Scientist: The binder covers a face of a Susfortunavirus collagen-like protein, built mostly of strands with a loop at one edge.

The target is: MAKHDLGNVQGPAGPIGPMGPMGPAGPSGLTDINTDREGLLGSIVLGEKILIQWGYYAITQGDTWERININRPYKNGNYNVQISPYWREDYHDIYLGVIETDGFNVACVGQPKNGMGVYWFTIGEI

The starting minibinder is: GREELLRLLQRTFENILEMMRRQVEVLARMMDQEVDEESYDEFFENMRERFFEEIEETPEEEMEEEFKELWQEFMEELARKLQKDFGNQ

Structure prediction before any mutation:
Amino acid sequence: MAKHDLGNVQGPAGPIGPMGPMGPAGPSGLTDINTDREGLLGSIVLGEKILIQWGYYAITQGDTWERININRPYKNGNYNVQISPYWREDYHDIYLGVIETDGFNVACVGQPKNGMGVYWFTIGEI
Amino acid sequence: GREELLRLLQRTFENILEMMRRQVEVLARMMDQEVDEESYDEFFENMRERFFEEIEETPEEEMEEEFKELWQEFMEELARKLQKDFGNQ
Repeated sequence: MAKHDLGNVQGPAGPIGPMGPMGPAGPSGLTDINTDREGLLGSIVLGEKILIQWGYYAITQGDTWERININRPYKNGNYNVQISPYWREDYHDIYLGVIETDGFNVACVGQPKNGMGVYWFTIGEI
Repeated sequence: GREELLRLLQRTFENILEMMRRQVEVLARMMDQEVDEESYDEFFENMRERFFEEIEETPEEEMEEEFKELWQEFMEELARKLQKDFGNQ
């Protein structure tokens, strides 16, 4: 069963996540860090048809589009993109722009002082 | 300070959890499968509890790196659960 710290969410059934102490690698747990900008990349393919990818992108300039290159391409630009802003000093809205098979654009509104970035997640067909 | 950074990281992690929880619904629709909502609610709540426990014990100068490591661990655990529930079985 799940942990019970918050005292509110104790559904009956599910086991606690099965991640062992060892690496989660293998087909379902492909994880890369392959960018100088603190990208924390990983991906998984489900049913040989759905690709999920995730990472982090550090914003370098405000008021301009920046490209987040994803690790593996989708079938087309119709995949879902979710972003969660992260900031150290001041919050700025982040807009999602053009989505292409191999990446998507984001734009930070205004000039961030320091420590602005985006945790991102994509899901779509391959 | 430490308290400000801690609250920032906690808020950021909670936003990520909410985002990921919604993506489970998107995935279920894409794969035309039902999802055990309670199982995922418990999974995400467990992750929140573990994150809060770990980050509160982490020295300030290590918190951002620990956050990134915990987030990556969480994503890998979620990916394995998704593989188990949707992958083929």

What lies on that surface?

Colleague: The target's strands expose aliphatic residues such as Ile44, Leu46 and Ile123, aromatics such as Trp54, Tyr119 and Phe121, and polar Asn80 and Gln82. Tyr86 leads into the loop bearing Trp87 and Arg88. The binder lays its first and third helices across this face. All structures and binding effects here are computational predictions, with no experimental measurements behind them. Each mutant is compared with the reference, the best binder so far.

Scientist: Binder Gln83, in the third helix, rests on target Leu46. Would ordering Gln83Asn give me a better binder?

Colleague: No, an equivalent one is predicted. Asn touches target Ile44 as well as Leu46, but the binder shifts and its first helix loses some contact with the loop region. The reference stays.

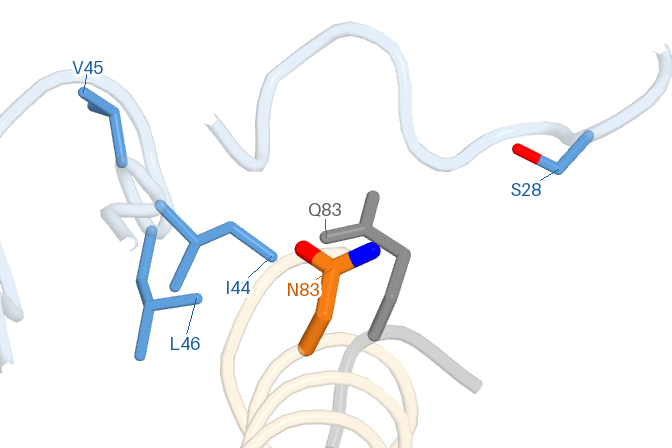
Gln83Asn near target Ile44 and Leu46, with the old side chain gray, the new one orange and target residues blue. Only one of the repeated predictions is pictured each time, with dashes for its possible hydrogen bonds; some don't hold up in repeat predictions, and the text doesn't count them.

Scientist: Binder Asn15, in the first helix, only grazes target Ser84. Tell me whether Asn15Thr affects binding.

Colleague: It doesn't appear to in the model. Thr makes no lasting target contact, and the binder resettles, trading some contacts for others. Asn15 probably contributes little.

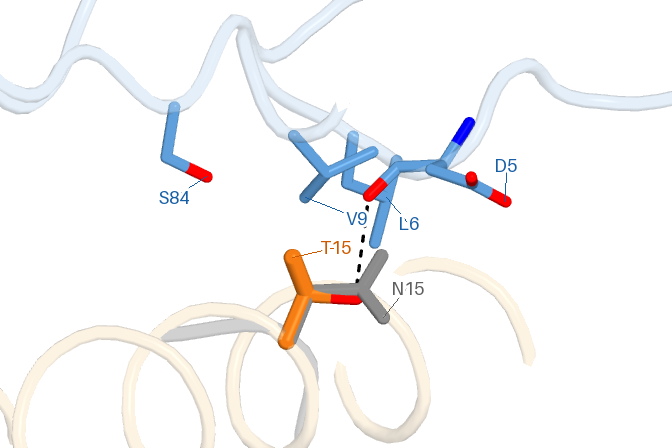
Asn15Thr near target Ser84, with the old binder overlaid on the new pose.

Scientist: Binder Phe43, in the second helix, has no stable contact with the target. Is Phe43Tyr favourable for binding?

Colleague: No, it is predicted to be unfavourable. Tyr stays off the target too, although the binder moves. The contacts don't explain the loss; the added hydroxyl might disturb the binder's own packing.

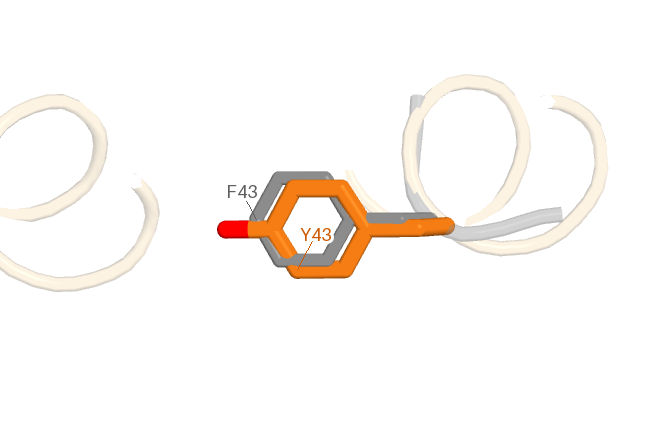
Phe43Tyr, with the old binder overlaid on the new pose and no target residue close enough to draw.

Scientist: Back to binder Gln83, beside target Leu46. How does Gln83Trp stack up against the reference?

Colleague: Ahead of it on predicted binding, so it becomes the reference. Trp lies against target Ile44 and Leu46. Asn reached both without benefit, so the gain likely comes from covering them with a broad, largely nonpolar ring.

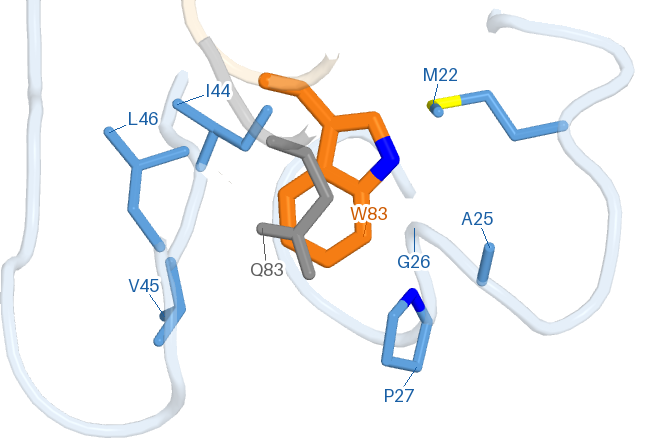
Gln83Trp near target Ile44, Val45 and Leu46.

Scientist: Binder Leu8, in the first helix, sits against target Tyr86, Trp87 and Arg88. Is binding worse or better with Leu8Met?

Colleague: Better, by prediction, and the mutation is carried forward. Met keeps the same partners, while binder Lys68 picks up target Tyr56. A flexible, unbranched chain may fit the loop more comfortably, though the contacts alone don't establish that.

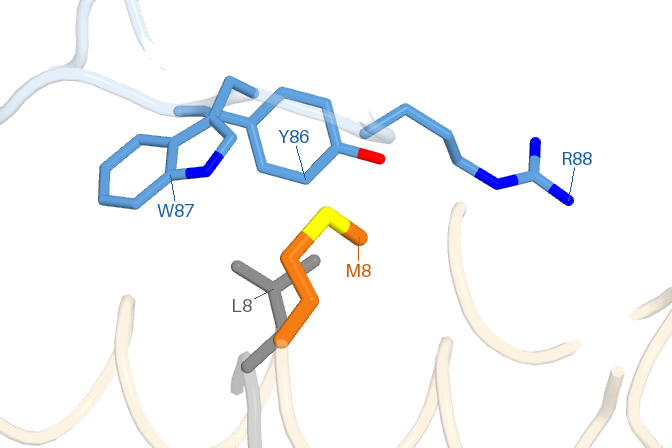
Leu8Met beside target Tyr86, Trp87 and Arg88.

Scientist: Binder Gln23, in the first helix, hydrogen-bonds to target Asn80 and the Phe121 backbone, and touches Gln82, Phe121 and Ile123. Does Gln23Asn reduce affinity?

Colleague: Yes, it reduces the predicted affinity. Asn bonds to target Gln82 and still touches Phe121, but both original hydrogen bonds and the Ile123 contact go. One methylene shorter, its amide probably cannot reach the same partners.

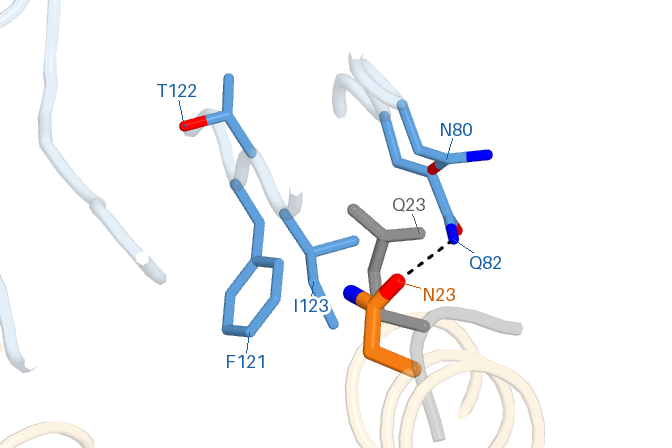
Gln23Asn among target Asn80, Gln82, Phe121 and Ile123.

Scientist: Would ordering Gln23Phe, at that same hydrogen-bonding position, give me a better binder?

Colleague: No, a far worse one is expected. The ring meets target Ile52, Phe121, Thr122 and Ile123, but cannot replace the amide's hydrogen bonds, and may bury polar target groups without a partner. Together, these mutants suggest the site needs both glutamine's reach and its polarity.

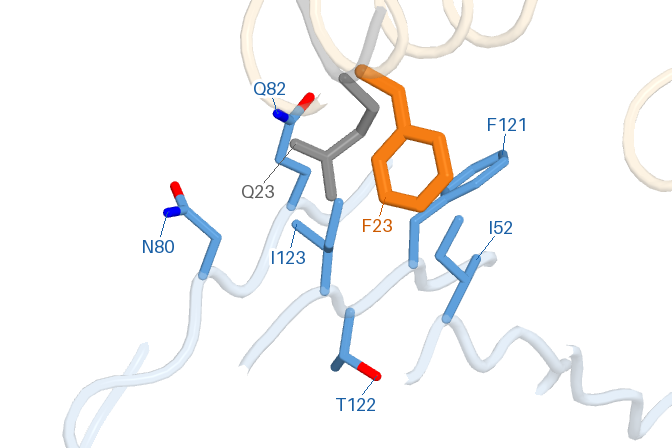
Gln23Phe among target Ile52, Asn80, Phe121, Thr122 and Ile123.

Scientist: A helical turn along, binder Leu27 nestles against target Leu46, Ile50 and Ile123. Tell me whether Leu27Gln affects binding.

Colleague: It seems to: predicted binding weakens sharply. Gln keeps only target Ile123, and the binder shifts, with its Arg11 and Thr12 losing contacts farther down the helix. An amide is probably a poor match for this greasy patch.

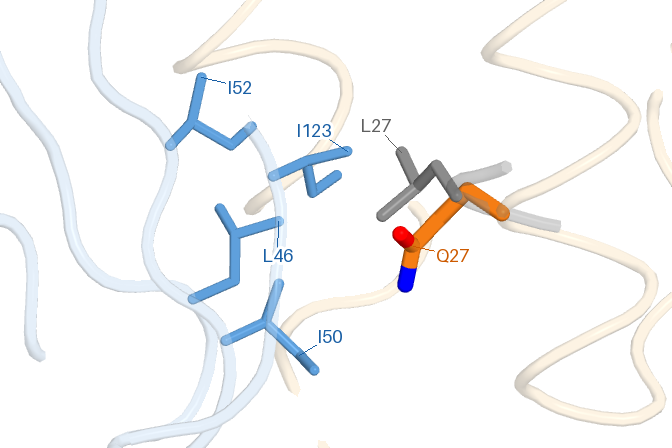
Leu27Gln near target Leu46, Ile50, Ile52 and Ile123.

Scientist: Binder Lys68, in the third helix, lies along target Leu40 and Tyr56. Is Lys68Tyr a favourable change?

Colleague: No, unfavourable in the prediction. Tyr keeps target Tyr56 and reaches Arg37 and Tyr119, but leaves Leu40, while binder Met8 loses target Tyr86. The rigid ring may be awkward to accommodate here.

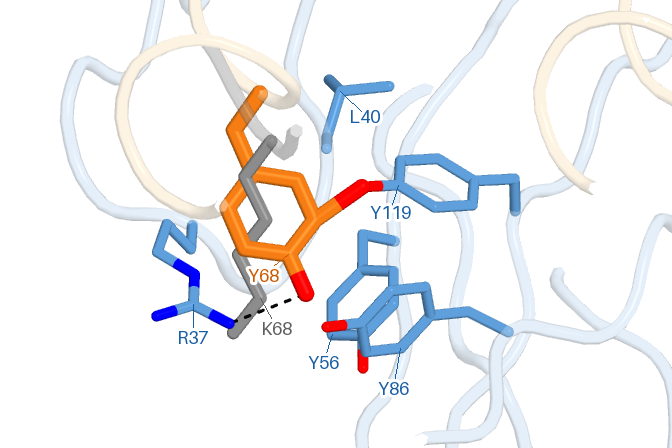
Lys68Tyr among target Arg37, Leu40, Tyr56 and Tyr119.

Scientist: Return to binder Leu27, against target Leu46, Ile50 and Ile123. How does Leu27Met compare with the reference?

Colleague: Far behind it on predicted binding. Met keeps target Leu46 and Ile123 but swaps Ile50 for Ile52, and the binder moves. So being nonpolar seems insufficient. Both replacements lose Ile50, suggesting that leucine's branched shape matters.

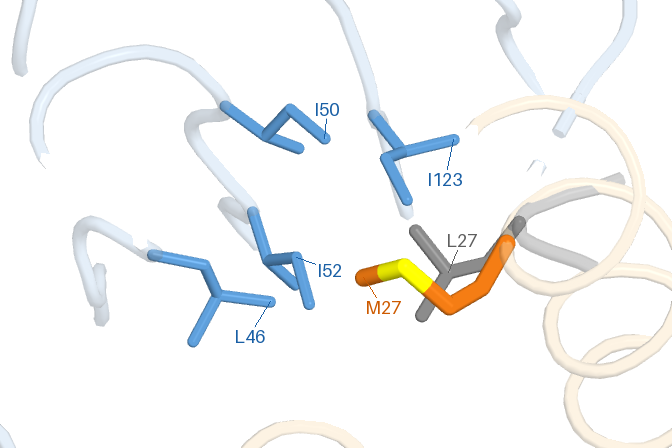
Leu27Met near target Leu46, Ile50, Ile52 and Ile123, with the old binder overlaid on the new pose.

Scientist: Binder Met8 contacts target Tyr86, Trp87 and Arg88. Is binding worse or better with Met8Tyr?

Colleague: Neither; predicted binding is about unchanged, so Met stays. Tyr leaves target Tyr86, extends along the loop from Trp87 to Tyr91, and hydrogen-bonds to the Glu89 backbone. The loop seems to have room for a ring, but the extra contacts bring no net gain, perhaps because exposed loop groups already interact well with water.

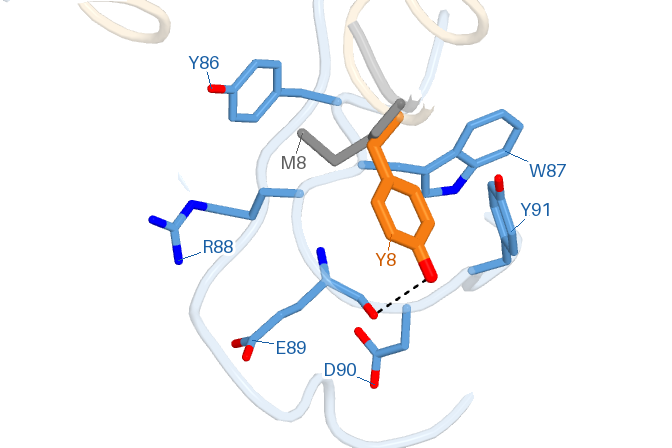
Met8Tyr beside target Tyr86, Trp87, Arg88, Glu89, Asp90 and Tyr91.

Scientist: Binder Met19, in the first helix, spans target Gln82, Ile83, Ser84 and Phe121. Does Met19Leu reduce affinity?

Colleague: Yes, the computed affinity falls steeply. Leu touches the same residues, but binder Gln23 loses its bond to the target Phe121 backbone, binder Val26 leaves target Asn80, and binder Leu78 leaves target Phe121. A branched side chain may alter how the helix sits on the strands, disturbing its neighbours.

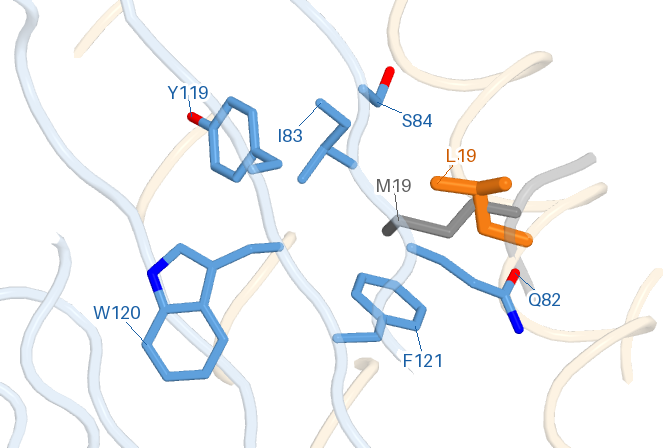
Met19Leu against target Gln82, Ile83, Ser84 and Phe121.

Scientist: Binder Ala79, in the third helix, faces target Ile44 and Trp54. Would ordering Ala79Lys give me a better binder?

Colleague: No, a much worse one is predicted. Lys keeps those contacts and forms a salt bridge with target Asp32, but binder Gln72 loses its hydrogen bond to target Trp54, and other contacts rearrange. The long, charged chain probably crowds a spot suited to a methyl group.

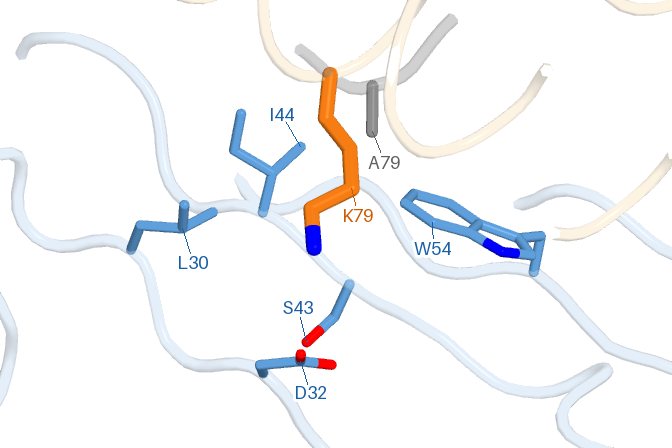
Ala79Lys near target Asp32, Ile44 and Trp54.

Scientist: Binder Met20, in the first helix, just brushes target Phe121. Tell me whether Met20Phe affects binding.

Colleague: Not appreciably, according to the prediction. The new ring does settle against target Phe121. Elsewhere, binder Glu76 pairs with target Arg37, while binder Lys68 leaves target Tyr56. These changes may cancel, and the reference stays.

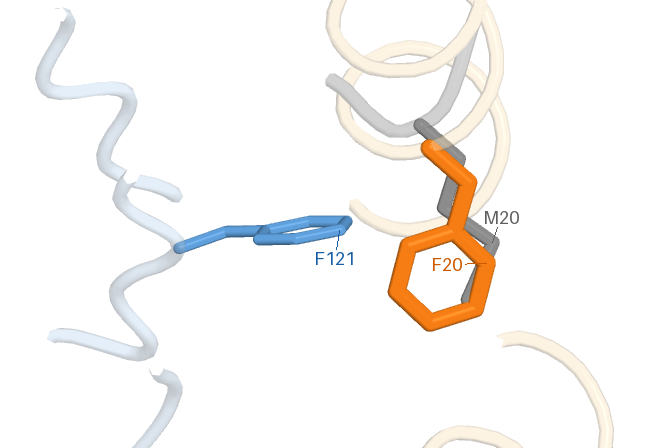
Met20Phe beside target Phe121.

Scientist: Binder Leu5, near the start of the first helix, leans on target Arg88. Is Leu5Ala favourable?

Colleague: Yes, it is predicted to be favourable, and this mutant becomes the reference. Ala has no lasting target contact. Binder Met8 and Arg11 now reach target Tyr91, and binder Phe67 meets target Tyr86, although some other contacts with Tyr86 and Tyr119 are lost. Removing bulk may let the loop settle against the helix, and alanine also suits helices well.

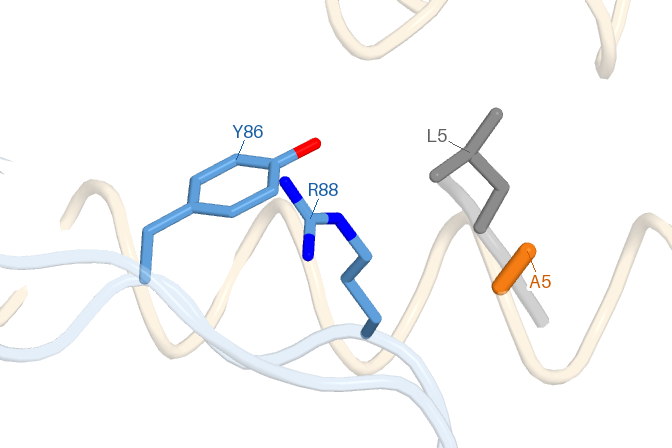
Leu5Ala near target Tyr86 and Arg88.

Scientist: Binder Phe67, in the third helix, now touches target Tyr86 and Tyr119. How does Phe67Leu stack up?

Colleague: Roughly level with the reference on predicted binding. Leu keeps both tyrosines, so an aromatic ring seems unnecessary. Nearby, binder Trp71 gains contacts, while binder Gln72 loses a hydrogen bond to the target Leu41 backbone.

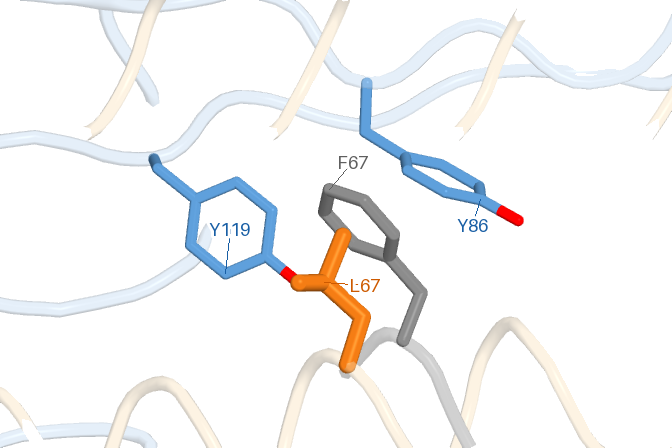
Phe67Leu beside target Tyr86 and Tyr119.

Scientist: Binder Lys68 still lies along target Leu40 and Tyr56. Is binding worse or better with Lys68Leu?

Colleague: Neither, as modelled. Leu keeps target Tyr56 and exchanges Leu40 for Tyr119. Since losing the charge and the Leu40 contact is tolerated here, the earlier penalty with tyrosine more likely reflects its bulk or shape.

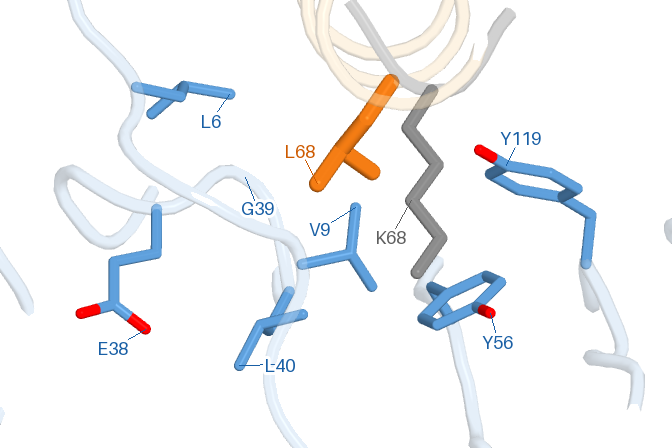
Lys68Leu near target Leu40, Tyr56 and Tyr119.

Scientist: Take binder Phe67 again, against target Tyr86 and Tyr119. Does Phe67Ile reduce affinity?

Colleague: No, it leaves the predicted affinity about as it is. Ile holds target Tyr86 but lets go of Tyr119. This position appears to accept nonpolar side chains of varied shape, and Phe stays.

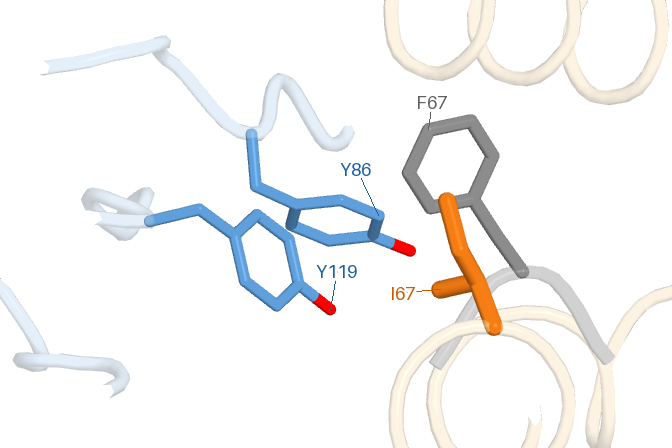
Phe67Ile near target Tyr86 and Tyr119.

Scientist: Which design comes out best overall?

Colleague: The one carrying Leu5Ala/Leu8Met/Gln83Trp. It is predicted to bind far better than the starting design, with a confidently modelled interface.

Its sequence is: GREEALRMLQRTFENILEMMRRQVEVLARMMDQEVDEESYDEFFENMRERFFEEIEETPEEEMEEEFKELWQEFMEELARKLWKDFGNQ

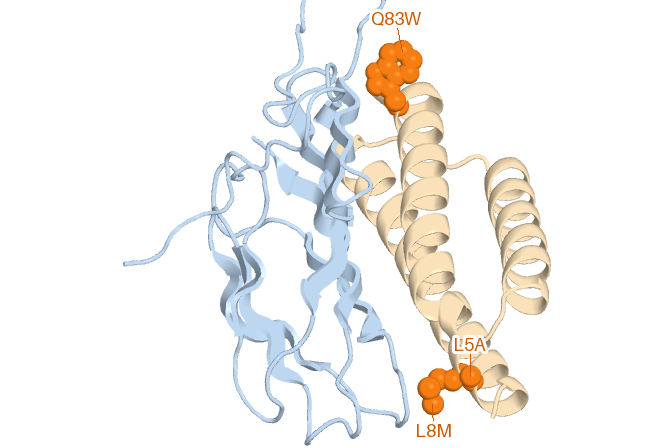
The final complex, with the target pale blue, the binder pale orange and the side chains changed from the start as orange spheres.

Scientist: So what does this target want from a binder?

Colleague: The predictions favour keeping the first helix's close fit to the strands: slender Met19 over target Gln82 to Ser84 and Phe121, Gln23 hydrogen-bonding to target Asn80 and the Phe121 backbone, and branched Leu27 against target Leu46, Ile50 and Ile123.

On the third helix, they favour small Ala79 facing target Ile44 and Trp54, and large Trp83 covering target Ile44 and Leu46. Binder Trp71, Gln72 and Met75 also meet target Trp54, though no mutant tests them. Beside the loop, they favour a small residue at binder position 5 and Met or Tyr at 8. There is more freedom at binder position 67, which accepts Phe, Leu or Ile, and at 68, which accepts Lys or Leu.

They argue against a long, charged chain at binder position 79, tyrosine at 43 or 68, and even conservative-looking replacements at 19, 23 and 27, where a new contact elsewhere does not appear to make up for a disturbed fit.